# Side-chain changes in a minibinder against a Streptomonospora nitroreductase

Target, a nitroreductase from Streptomonospora: MRALNSAVRLAVRLGLPVGRAHVLTLTGRASGALRSTPVSPIRSGGRRWLVASSGAAAWVANARADGSGTLRGRGRTETVRLVETRGDQAYSALKAFAEEVARGRWLRTPPGSPVREFAADLPDHPVFEVLTERSRTAEGA

Starting binder: MKIYTKKEQKEIQKEFDFTFLQFLIFLAQSSDLLENPSKFNPKIVKKVRRILKNAASYLINYVDKYKDHFGLKKAKEIISDFKSIKRDL

In silico complex, binder last:
Amino acid sequence: MRALNSAVRLAVRLGLPVGRAHVLTLTGRASGALRSTPVSPIRSGGRRWLVASSGAAAWVANARADGSGTLRGRGRTETVRLVETRGDQAYSALKAFAEEVARGRWLRTPPGSPVREFAADLPDHPVFEVLTERSRTAEGA
Amino acid sequence: MKIYTKKEQKEIQKEFDFTFLQFLIFLAQSSDLLENPSKFNPKIVKKVRRILKNAASYLINYVDKYKDHFGLKKAKEIISDFKSIKRDL
């Protein structure tokens, strides 16, 4: 894809820390193969969230089919479970996303709007809570 | 022209880096839709293209607003690169 390749080349030329994005790895719904995509986790209400830029993003379909995967970032790889979330906590995550990430460009509801107005964005911007998956090795090592 | 304090320079650069990184993330996540638009609802494809074009425009306007931070020659080059990226969306 020409636009993506051009953007990556520009970012490298400018010294942008592209390796500091988190990388989400899930099982591909159709193929069964592992699929990786960059993501930007946010914090709201003491919890971590992934807000989709579009409900059509492949990772959304994969997360709905099997929310177990890994999240790599900040020099760590974490086993995670993604739980699609609706209601007030999802609206709060959308509000935080709008103010901190989108800055009025990616959602229909402007930054600074009351939290309940972000209900209008949820259909196009699914929200998943990021939970640390407890492993058996932590129990027995 | 405009002279920024060291604190302001750090904040201007941090915001640019973050915003550009988020643009890259969104663009990468949209790559299947952009390469295979017939697999998706045409209204959604149009909306995703518009969102990406608006995000590229935001970055163009940001670099222009803070061109004295980036350096006038470098700001012009960055803006030209984002305009080319926007045309390809």
């Amino acid at each position: 894809m020409r636009a993506l390749n051009s953007a990556v080349r520009l970012a490298v030329r400018l010294g942008l820390p592209v390796g500091r994005a988190h990388v989400l790895t899930l099982t591909g719904r159709a193929s069964g193969a592992l699929r990786s995509t960059p993501v930007s986790p946010i914090r709201s209400g003491g919890r971590r969230w992934l807000v989709a830029s579009s409900g059509a993003a492949a990772w959304v379909a994969n997360a709905r089919a099997d929310g177990s995967g890994t999240l790599r970032g900040r020099g760590r790889t974490e086993t995670v479970r993604l739980v699609e979330t609706r209601g007030d906590q999802a609206y709060s995550a959308l509000k935080a996303f709008a103010e901190e990430v989108a800055r009025g460009r990616w959602l229909r509801t402007p930054p600074g709007s009351p939290v309940r107005e972000f209900a209008a964005d949820l259909p196009d911007h699914p929200v998943f809570e990021v939970l640390t998956e407890r492993s058996r090795t932590a129990e027995g090592a | 022209m405009k002279i920024y304090t060291k604190k302001e320079q750090k904040e201007i650069q941090k915001e640019f880096d973050f915003t550009f990184l988020q643009f890259l993330i969104f663009l990468a996540q949209s790559s299947d839709l952009l390469e295979n638009p017939s697999k998706f609802n045409p209204k959604i494809v149009k909306k995703v293209r518009r969102i990406l074009k608006n995000a590229a425009s935001y970055l163009i306007n940001y670099v222009d607003k803070y061109k004295d931070h980036f350096g006038l020659k470098k700001a012009k080059e960055i803006i030209s690169d984002f305009k080319s990226i926007k045309r390809d969306l």

However plausible they seem, the structures and binding effects described here were all computed, and none was measured.

## D17L+I85L

The starting binder served as the first reference. The first mutant put leucine in place of both D17, which lay in helix 1 against target L16, and I85, which lay in helix 3 against target S6 and A7. It scored far below the reference. No reliable bound arrangement emerged, so the new contacts were unknown, and the effect could not be assigned to either change alone.

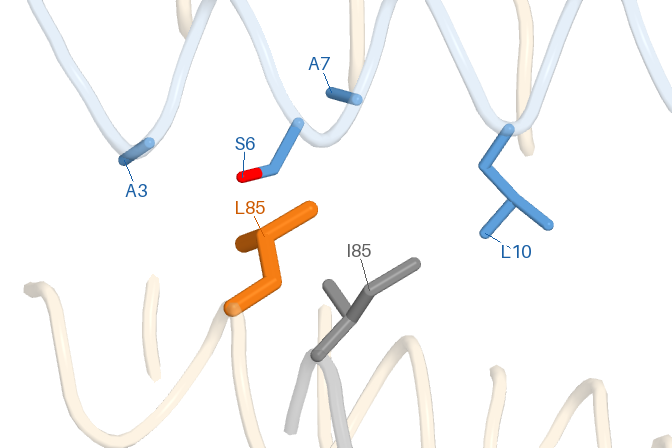
I85L beside target A3, S6, A7 and L10, with the old side chain in gray, the new one in orange and target residues in blue. These views use one predicted model apiece and draw its polar contacts as dashes; the text goes by what most predictions agree on, which may be fewer bonds.

## F20E

The ring of binder F20, in helix 1, rested among target A7, L10, A11 and L16. Changing it to glutamate was predicted to impair binding severely. The mutant could not be placed on the target with confidence. A carboxylate is costly to remove from water, and this nonpolar patch probably offered nothing in return.

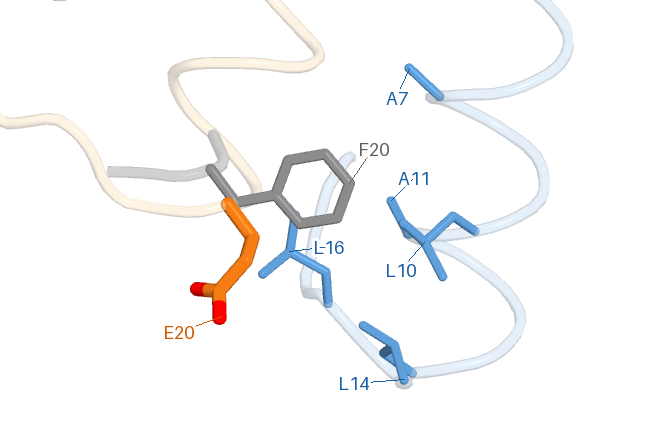
F20E, laid onto the reference pose, with target A7, L10, A11, L14 and L16.

## F26R+L27F

Two neighbors in helix 1 changed together: F26, which touched target S53 and W106, and L27, which touched target L4. The mutant underperformed in silico. R26 still met target W106 but left S53, while F27 reached target A3 as well as L4. Other contacts shifted too, including the loss of those from binder D88 and L89 to target R2 and A3. Either the missing ring at 26 or the added bulk at 27 could have been responsible.

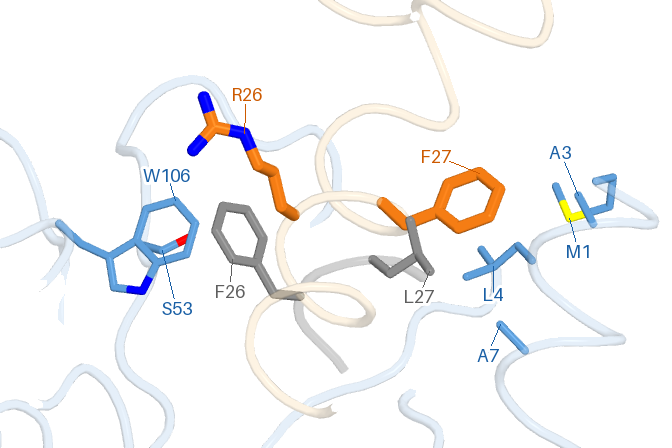
F26R+L27F with target M1, A3, L4, A7, S53 and W106.

## F18D+L24W

In helix 1, F18 leaned on target V101, and L24 on target A7 and V8. With aspartate and tryptophan in their respective places, the mutant scored about level with the reference and was not kept. D18 had no lasting contact, whereas W24 spread across target A7, A11, A21, H22, V23 and P38 and hydrogen-bonded to the backbone of H22 and V39. The binder shifted, and its F20 lost target A7 and A11. Gains and losses may have canceled, though the two changes were not separated.

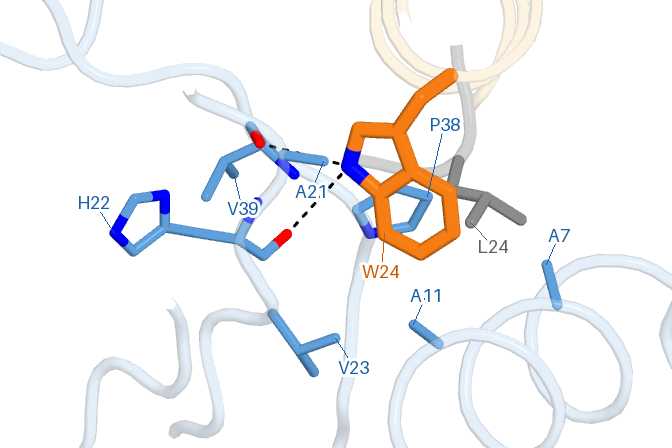
L24W with target A7, A11, A21, H22, V23, P38 and V39.

## F20W

Binder F20, seated against target A7, L10, A11 and L16, was next enlarged to tryptophan. Predicted binding was essentially unchanged, and phenylalanine stayed. W20 exchanged target A7 for L14, while binder F16 lost its own contact with L14. Taken with F20E, this suggested that the patch needed a hydrophobic partner but had little use for a larger one.

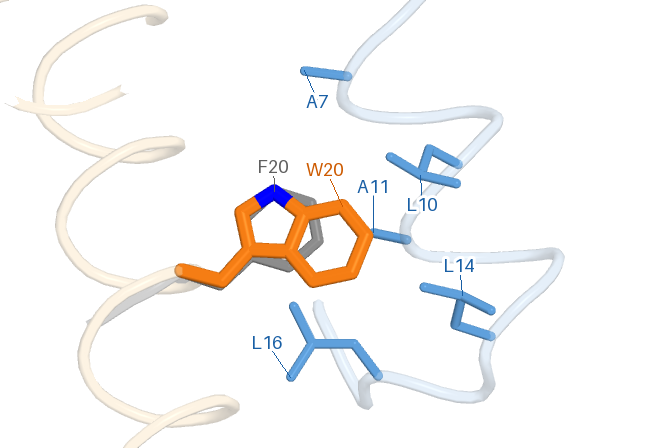
F20W with target A7, L10, A11, L14 and L16.

## K47R

K47, in binder helix 2, formed a salt bridge with target D124. Arginine at this position was expected to enhance affinity greatly, and the mutant became the reference. R47 kept the bridge, lay against target D124 and R108, and hydrogen-bonded to H125. Binder Q29 also gained a hydrogen bond to the backbone of target S53. Arginine's broad, flat tip can donate hydrogen bonds in several directions, which probably outweighed the nearby positive charge of R108.

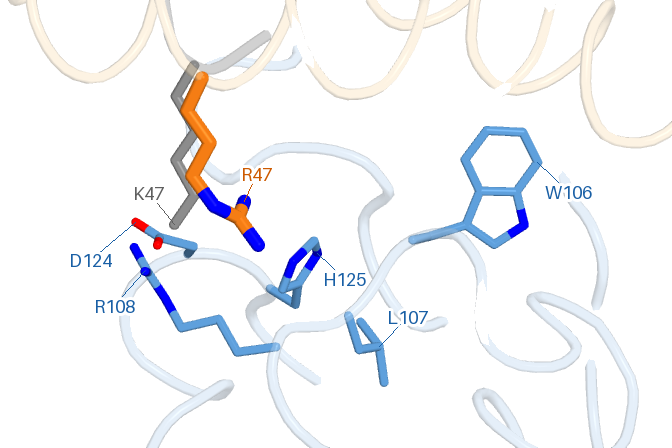
K47R with target W106, L107, R108, D124 and H125.

## L21R

Arginine replaced L21, a helix 1 residue that only grazed target L16, V18 and A21. The modelled interface deteriorated sharply. R21 made similarly faint contact with target L16, P17, R20 and A21, and binder R47 no longer fitted closely against target D124. Such small differences did not explain the size of the effect, although a positive charge between nonpolar residues and target R20 may have been unfavorable.

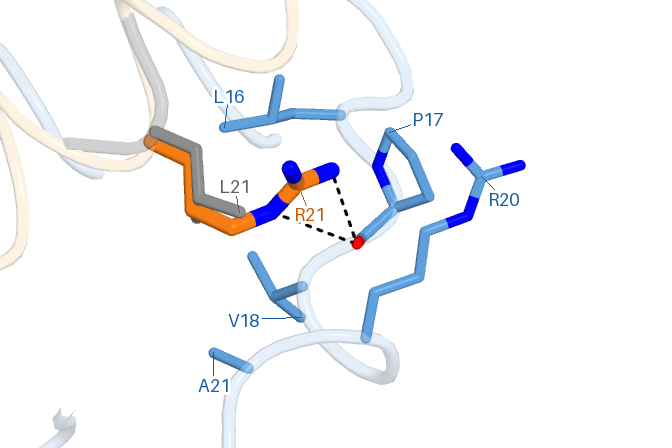
L21R with target L16, P17, V18, R20 and A21.

## Q22F

Binder Q22, in helix 1, hydrogen-bonded to target S40 and rested on V101. The phenylalanine mutant underperformed the reference by a wide margin in silico. F22 touched both residues but could not make the hydrogen bond. Nearby, binder F26 gained target F97 and binder F18 lost target R103. The likely cost was covering the serine hydroxyl without giving it a polar partner.

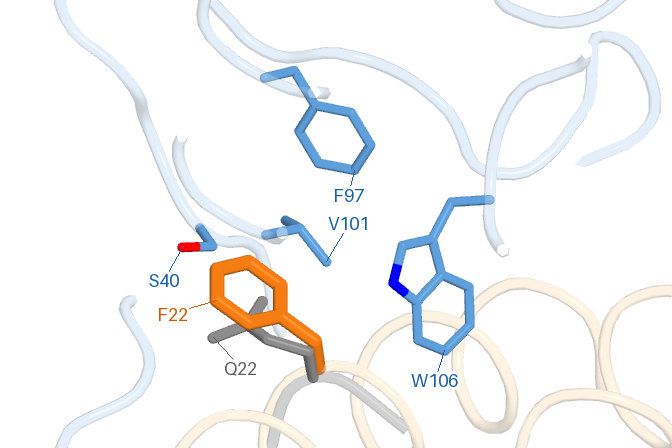
Q22F with target S40, F97, V101 and W106.

## Q22Y

The same glutamine, with its bond to target S40 and contact with V101, was changed to tyrosine. This mutant scored below the reference, though by less than Q22F had. Y22 touched both residues and did hydrogen-bond to S40. Since tyrosine differs from phenylalanine only by a hydroxyl, the comparison supported a role for that bond, while the rigid ring probably fitted less well than glutamine.

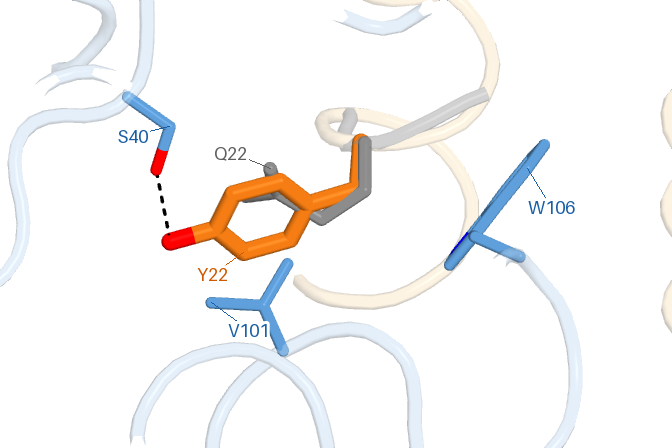
Q22Y with target S40, V101 and W106.

## S30N

S30, in binder helix 1, had no persistent contact with the target. Changing it to asparagine was predicted to improve binding, and the change joined K47R in the reference. N30 hydrogen-bonded to target S53 and S54. The longer side chain apparently carried a polar group to a loop that serine had been too short to engage.

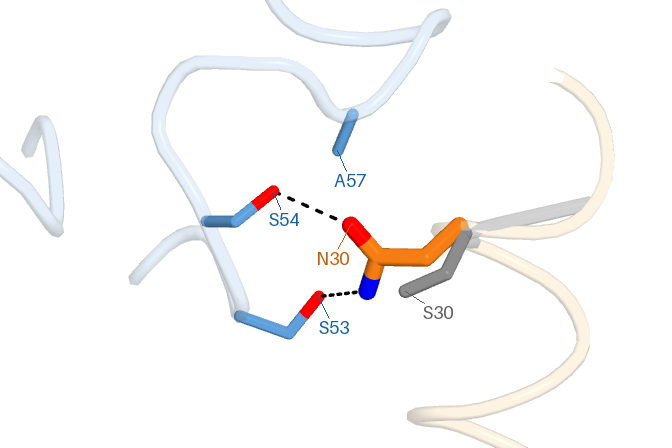
S30N with target S53, S54 and A57.

## D17A

Binder D17, lying against target L16 from helix 1, was trimmed to alanine. The change was expected to reduce affinity greatly. A17 still touched L16, so the contacts offered no explanation. Both mutants that removed this aspartate fared poorly, hinting at a role for its charge or polarity, but only this one isolated the position.

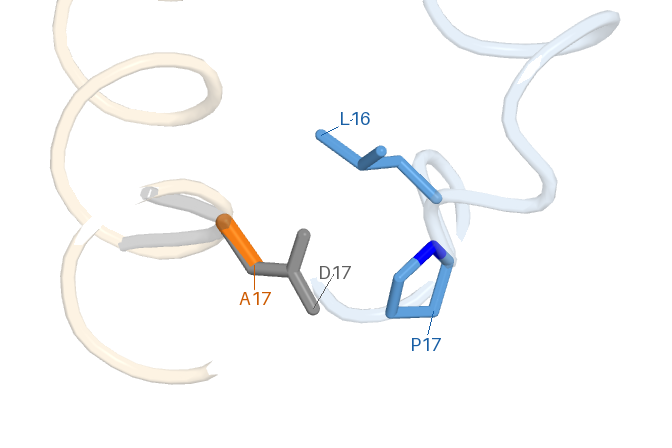
D17A with target L16 and P17.

## R47Y

In the current reference, binder R47 formed a salt bridge with target D124 and hydrogen-bonded to H125 and the backbone of W106. With tyrosine there, the modelled interface deteriorated markedly. Y47 touched target R108, D124 and H125 and kept the bond to H125, but the salt bridge and backbone bond were gone. Filling the space with a neutral ring seemed a poor substitute for those interactions.

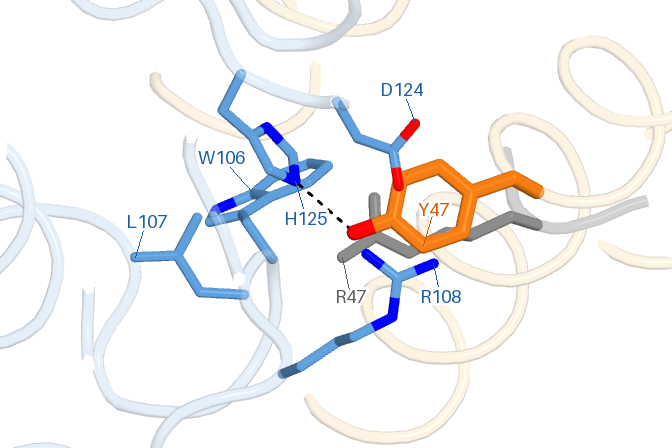
R47Y with target W106, L107, R108, D124 and H125.

## L24Y

Tyrosine took the place of L24, which sat in helix 1 against target A7 and V8. The mutant underperformed in silico. Y24 kept target V8 and reached L4, V18 and P38, but left A7. Binder I25 gained target A21, while binder E35 lost a hydrogen bond to the backbone of target M1. The hydroxyl may have been poorly accommodated among these nonpolar residues, since Y24 found none of the backbone bonds that W24 had made.

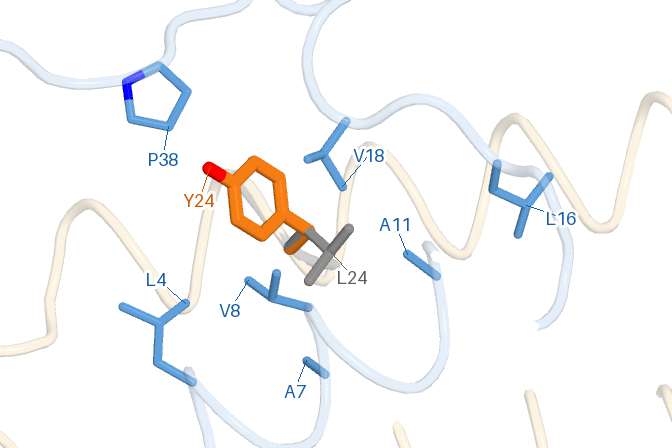
L24Y with target L4, A7, V8, A11, L16, V18 and P38.

## R47K

Binder R47, engaged with target W106, D124 and H125, was returned to lysine, now with N30 present. The mutant scored far below the reference. K47 retained only the salt bridge to D124, and binder Q29 lost its bond to the backbone of target S53. This mirrored K47R and implied that positive charge alone fell short without arginine's wider hydrogen bonding.

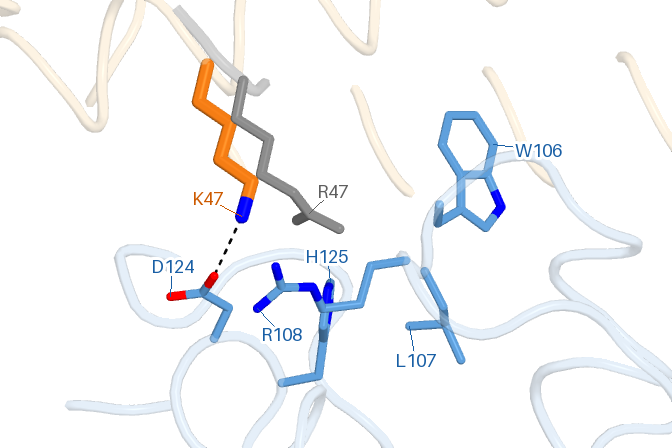
R47K with target W106, L107, R108, D124 and H125.

## R47L

Leucine was then substituted for the same arginine, the helix 2 partner of target W106, D124 and H125. It was predicted to impair binding heavily. L47 made no sustained contact, and binder Q29 lost both its hold on target W59 and its bond to the S53 backbone. A short nonpolar side chain presumably could neither reach nor satisfy this polar site, and the effect on Q29 suggested that R47 also helped to seat helix 1.

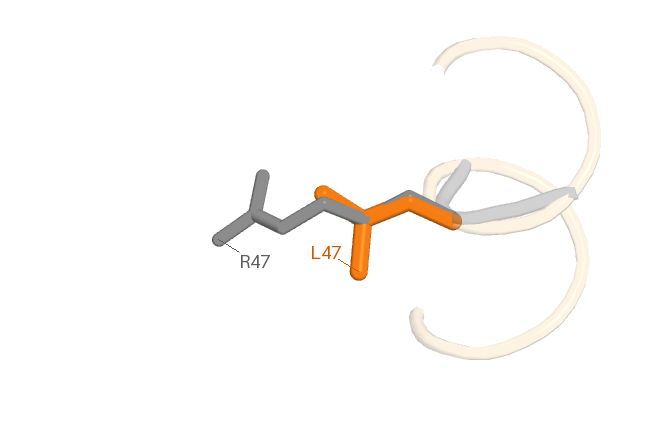
R47L, with the reference binder laid onto the mutant's pose and no target residues drawn.

## Q22V

Binder Q22, which bonded to target S40 and touched V101, was shortened to valine. The modelled interface deteriorated greatly. V22 met target V101 and W106 but no longer engaged S40. Both replacements lacking the hydrogen bond, one large and one small, had now fared worse than tyrosine, which pointed to the polar link as an important part of glutamine's contribution.

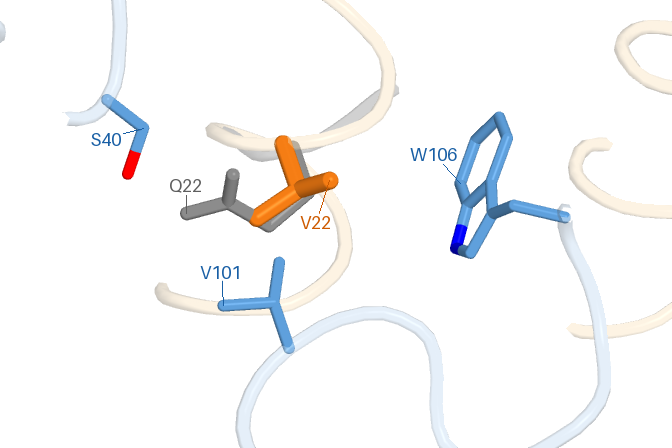
Q22V with target S40, V101 and W106.

## A28T+A55E

Two binder alanines changed together: A28 in helix 1, next to target P38, and A55 in helix 2, next to target W106. The mutant outperformed the reference in silico, and both changes were carried forward. T28 stayed against P38. E55 kept the contact with W106, hydrogen-bonded to it and formed a salt bridge with target R105. Binder L21 also settled against target V18, and binder Q22 against W106. The new charge pair was a plausible source of the gain, but neither change was tested alone.

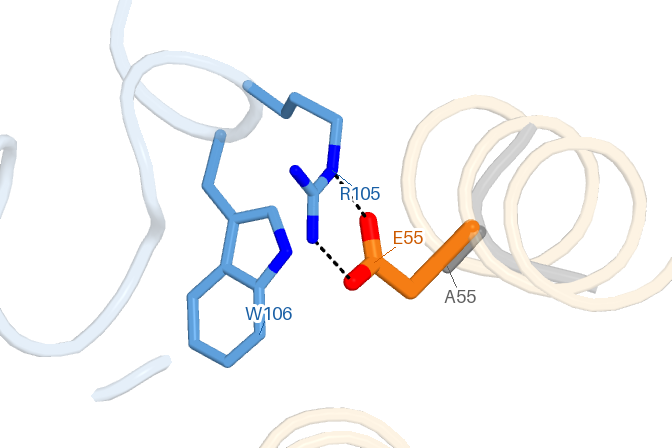
A55E with target R105 and W106.

## I25W

I25, in binder helix 1, lay on the target strand at P38 and V39. Tryptophan here was expected to reduce affinity. W25 kept P38 and reached target V18 and A21, but left V39. Binder L21 and R47 gained contacts, while binder Q29 lost its bond to the backbone of target S53. The bulky ring may have disturbed the fit along the strand more than the added contacts could repay.

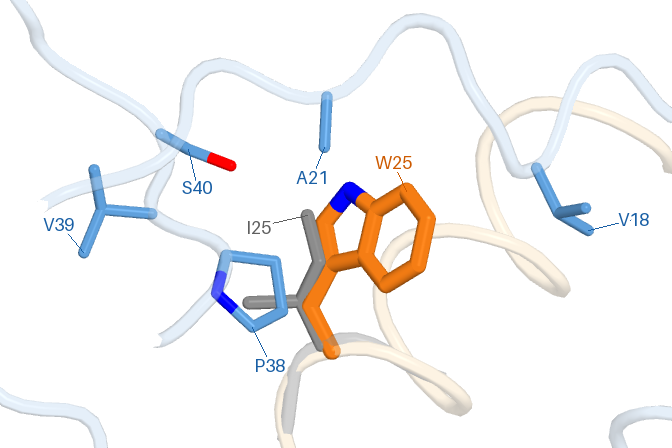
I25W with target V18, A21, P38, V39 and S40.

## D88M

Methionine replaced D88, which touched target A3 from the end of binder helix 3. The mutant scored on a par with the reference and was not adopted. M88 reached target R2 and S6 as well as A3. Contacts so near the ends of both chains may have been too exposed or mobile to matter much.

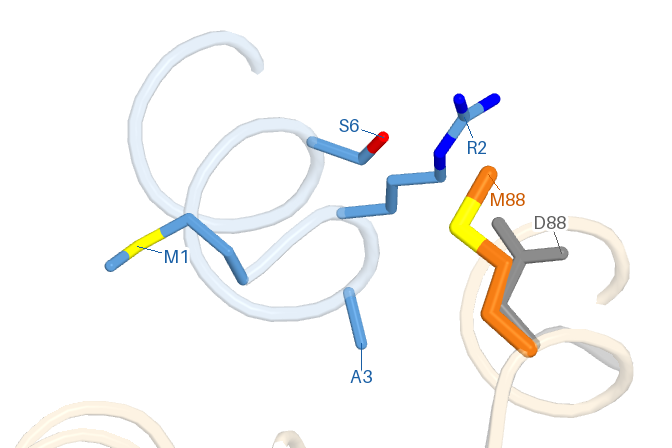
D88M with target M1, R2, A3 and S6.

## The final design: A28T+S30N+K47R+A55E

The best design of the series scored far above the starting binder, and its interface was predicted with confidence.

Final binder: MKIYTKKEQKEIQKEFDFTFLQFLIFLTQNSDLLENPSKFNPKIVKRVRRILKNEASYLINYVDKYKDHFGLKKAKEIISDFKSIKRDL

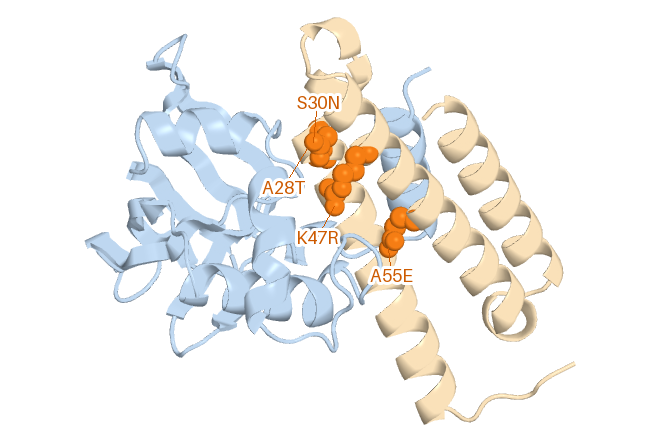
The whole final complex, with the target in pale blue, the binder in pale orange and side chains that differ from the start as orange spheres.

## What this target wants from a binder

The predictions favored a hydrophobic face on binder helix 1. Position 20 suited an aromatic ring, either phenylalanine or tryptophan, against target L10, A11 and L16. Moderately sized aliphatic residues suited positions 21, 24 and 25, which faced target V18, A7 and V8, and the strand at P38 and V39, respectively. Binder I78, F82 and I85 extended this surface from helix 3, although their individual contributions were not tested.

Alongside that face, the predictions favored polar side chains of particular reach. The clearest preference was for arginine at binder position 47, joining target D124, H125 and the W106 backbone. Glutamine at 22 served target S40, and asparagine at 30 served target S53 and S54, beside the hydrogen bonds made by binder Q29. Glutamate at 55, facing target R105 and W106, was favored together with threonine at 28. Aspartate at 17 was worth keeping, for reasons its contacts did not reveal.

The changes to avoid, according to the predictions, were glutamate at 20, arginine at 21, nonpolar residues at 17 or 22, and every tested substitute for arginine at 47, even lysine. Larger rings introduced alone at 22, 24 or 25 were also disfavored. Touching more of the target was not enough to improve predicted binding: the favored designs preserved the hydrophobic fit and added hydrogen bonds or a salt bridge to the neighboring target loops.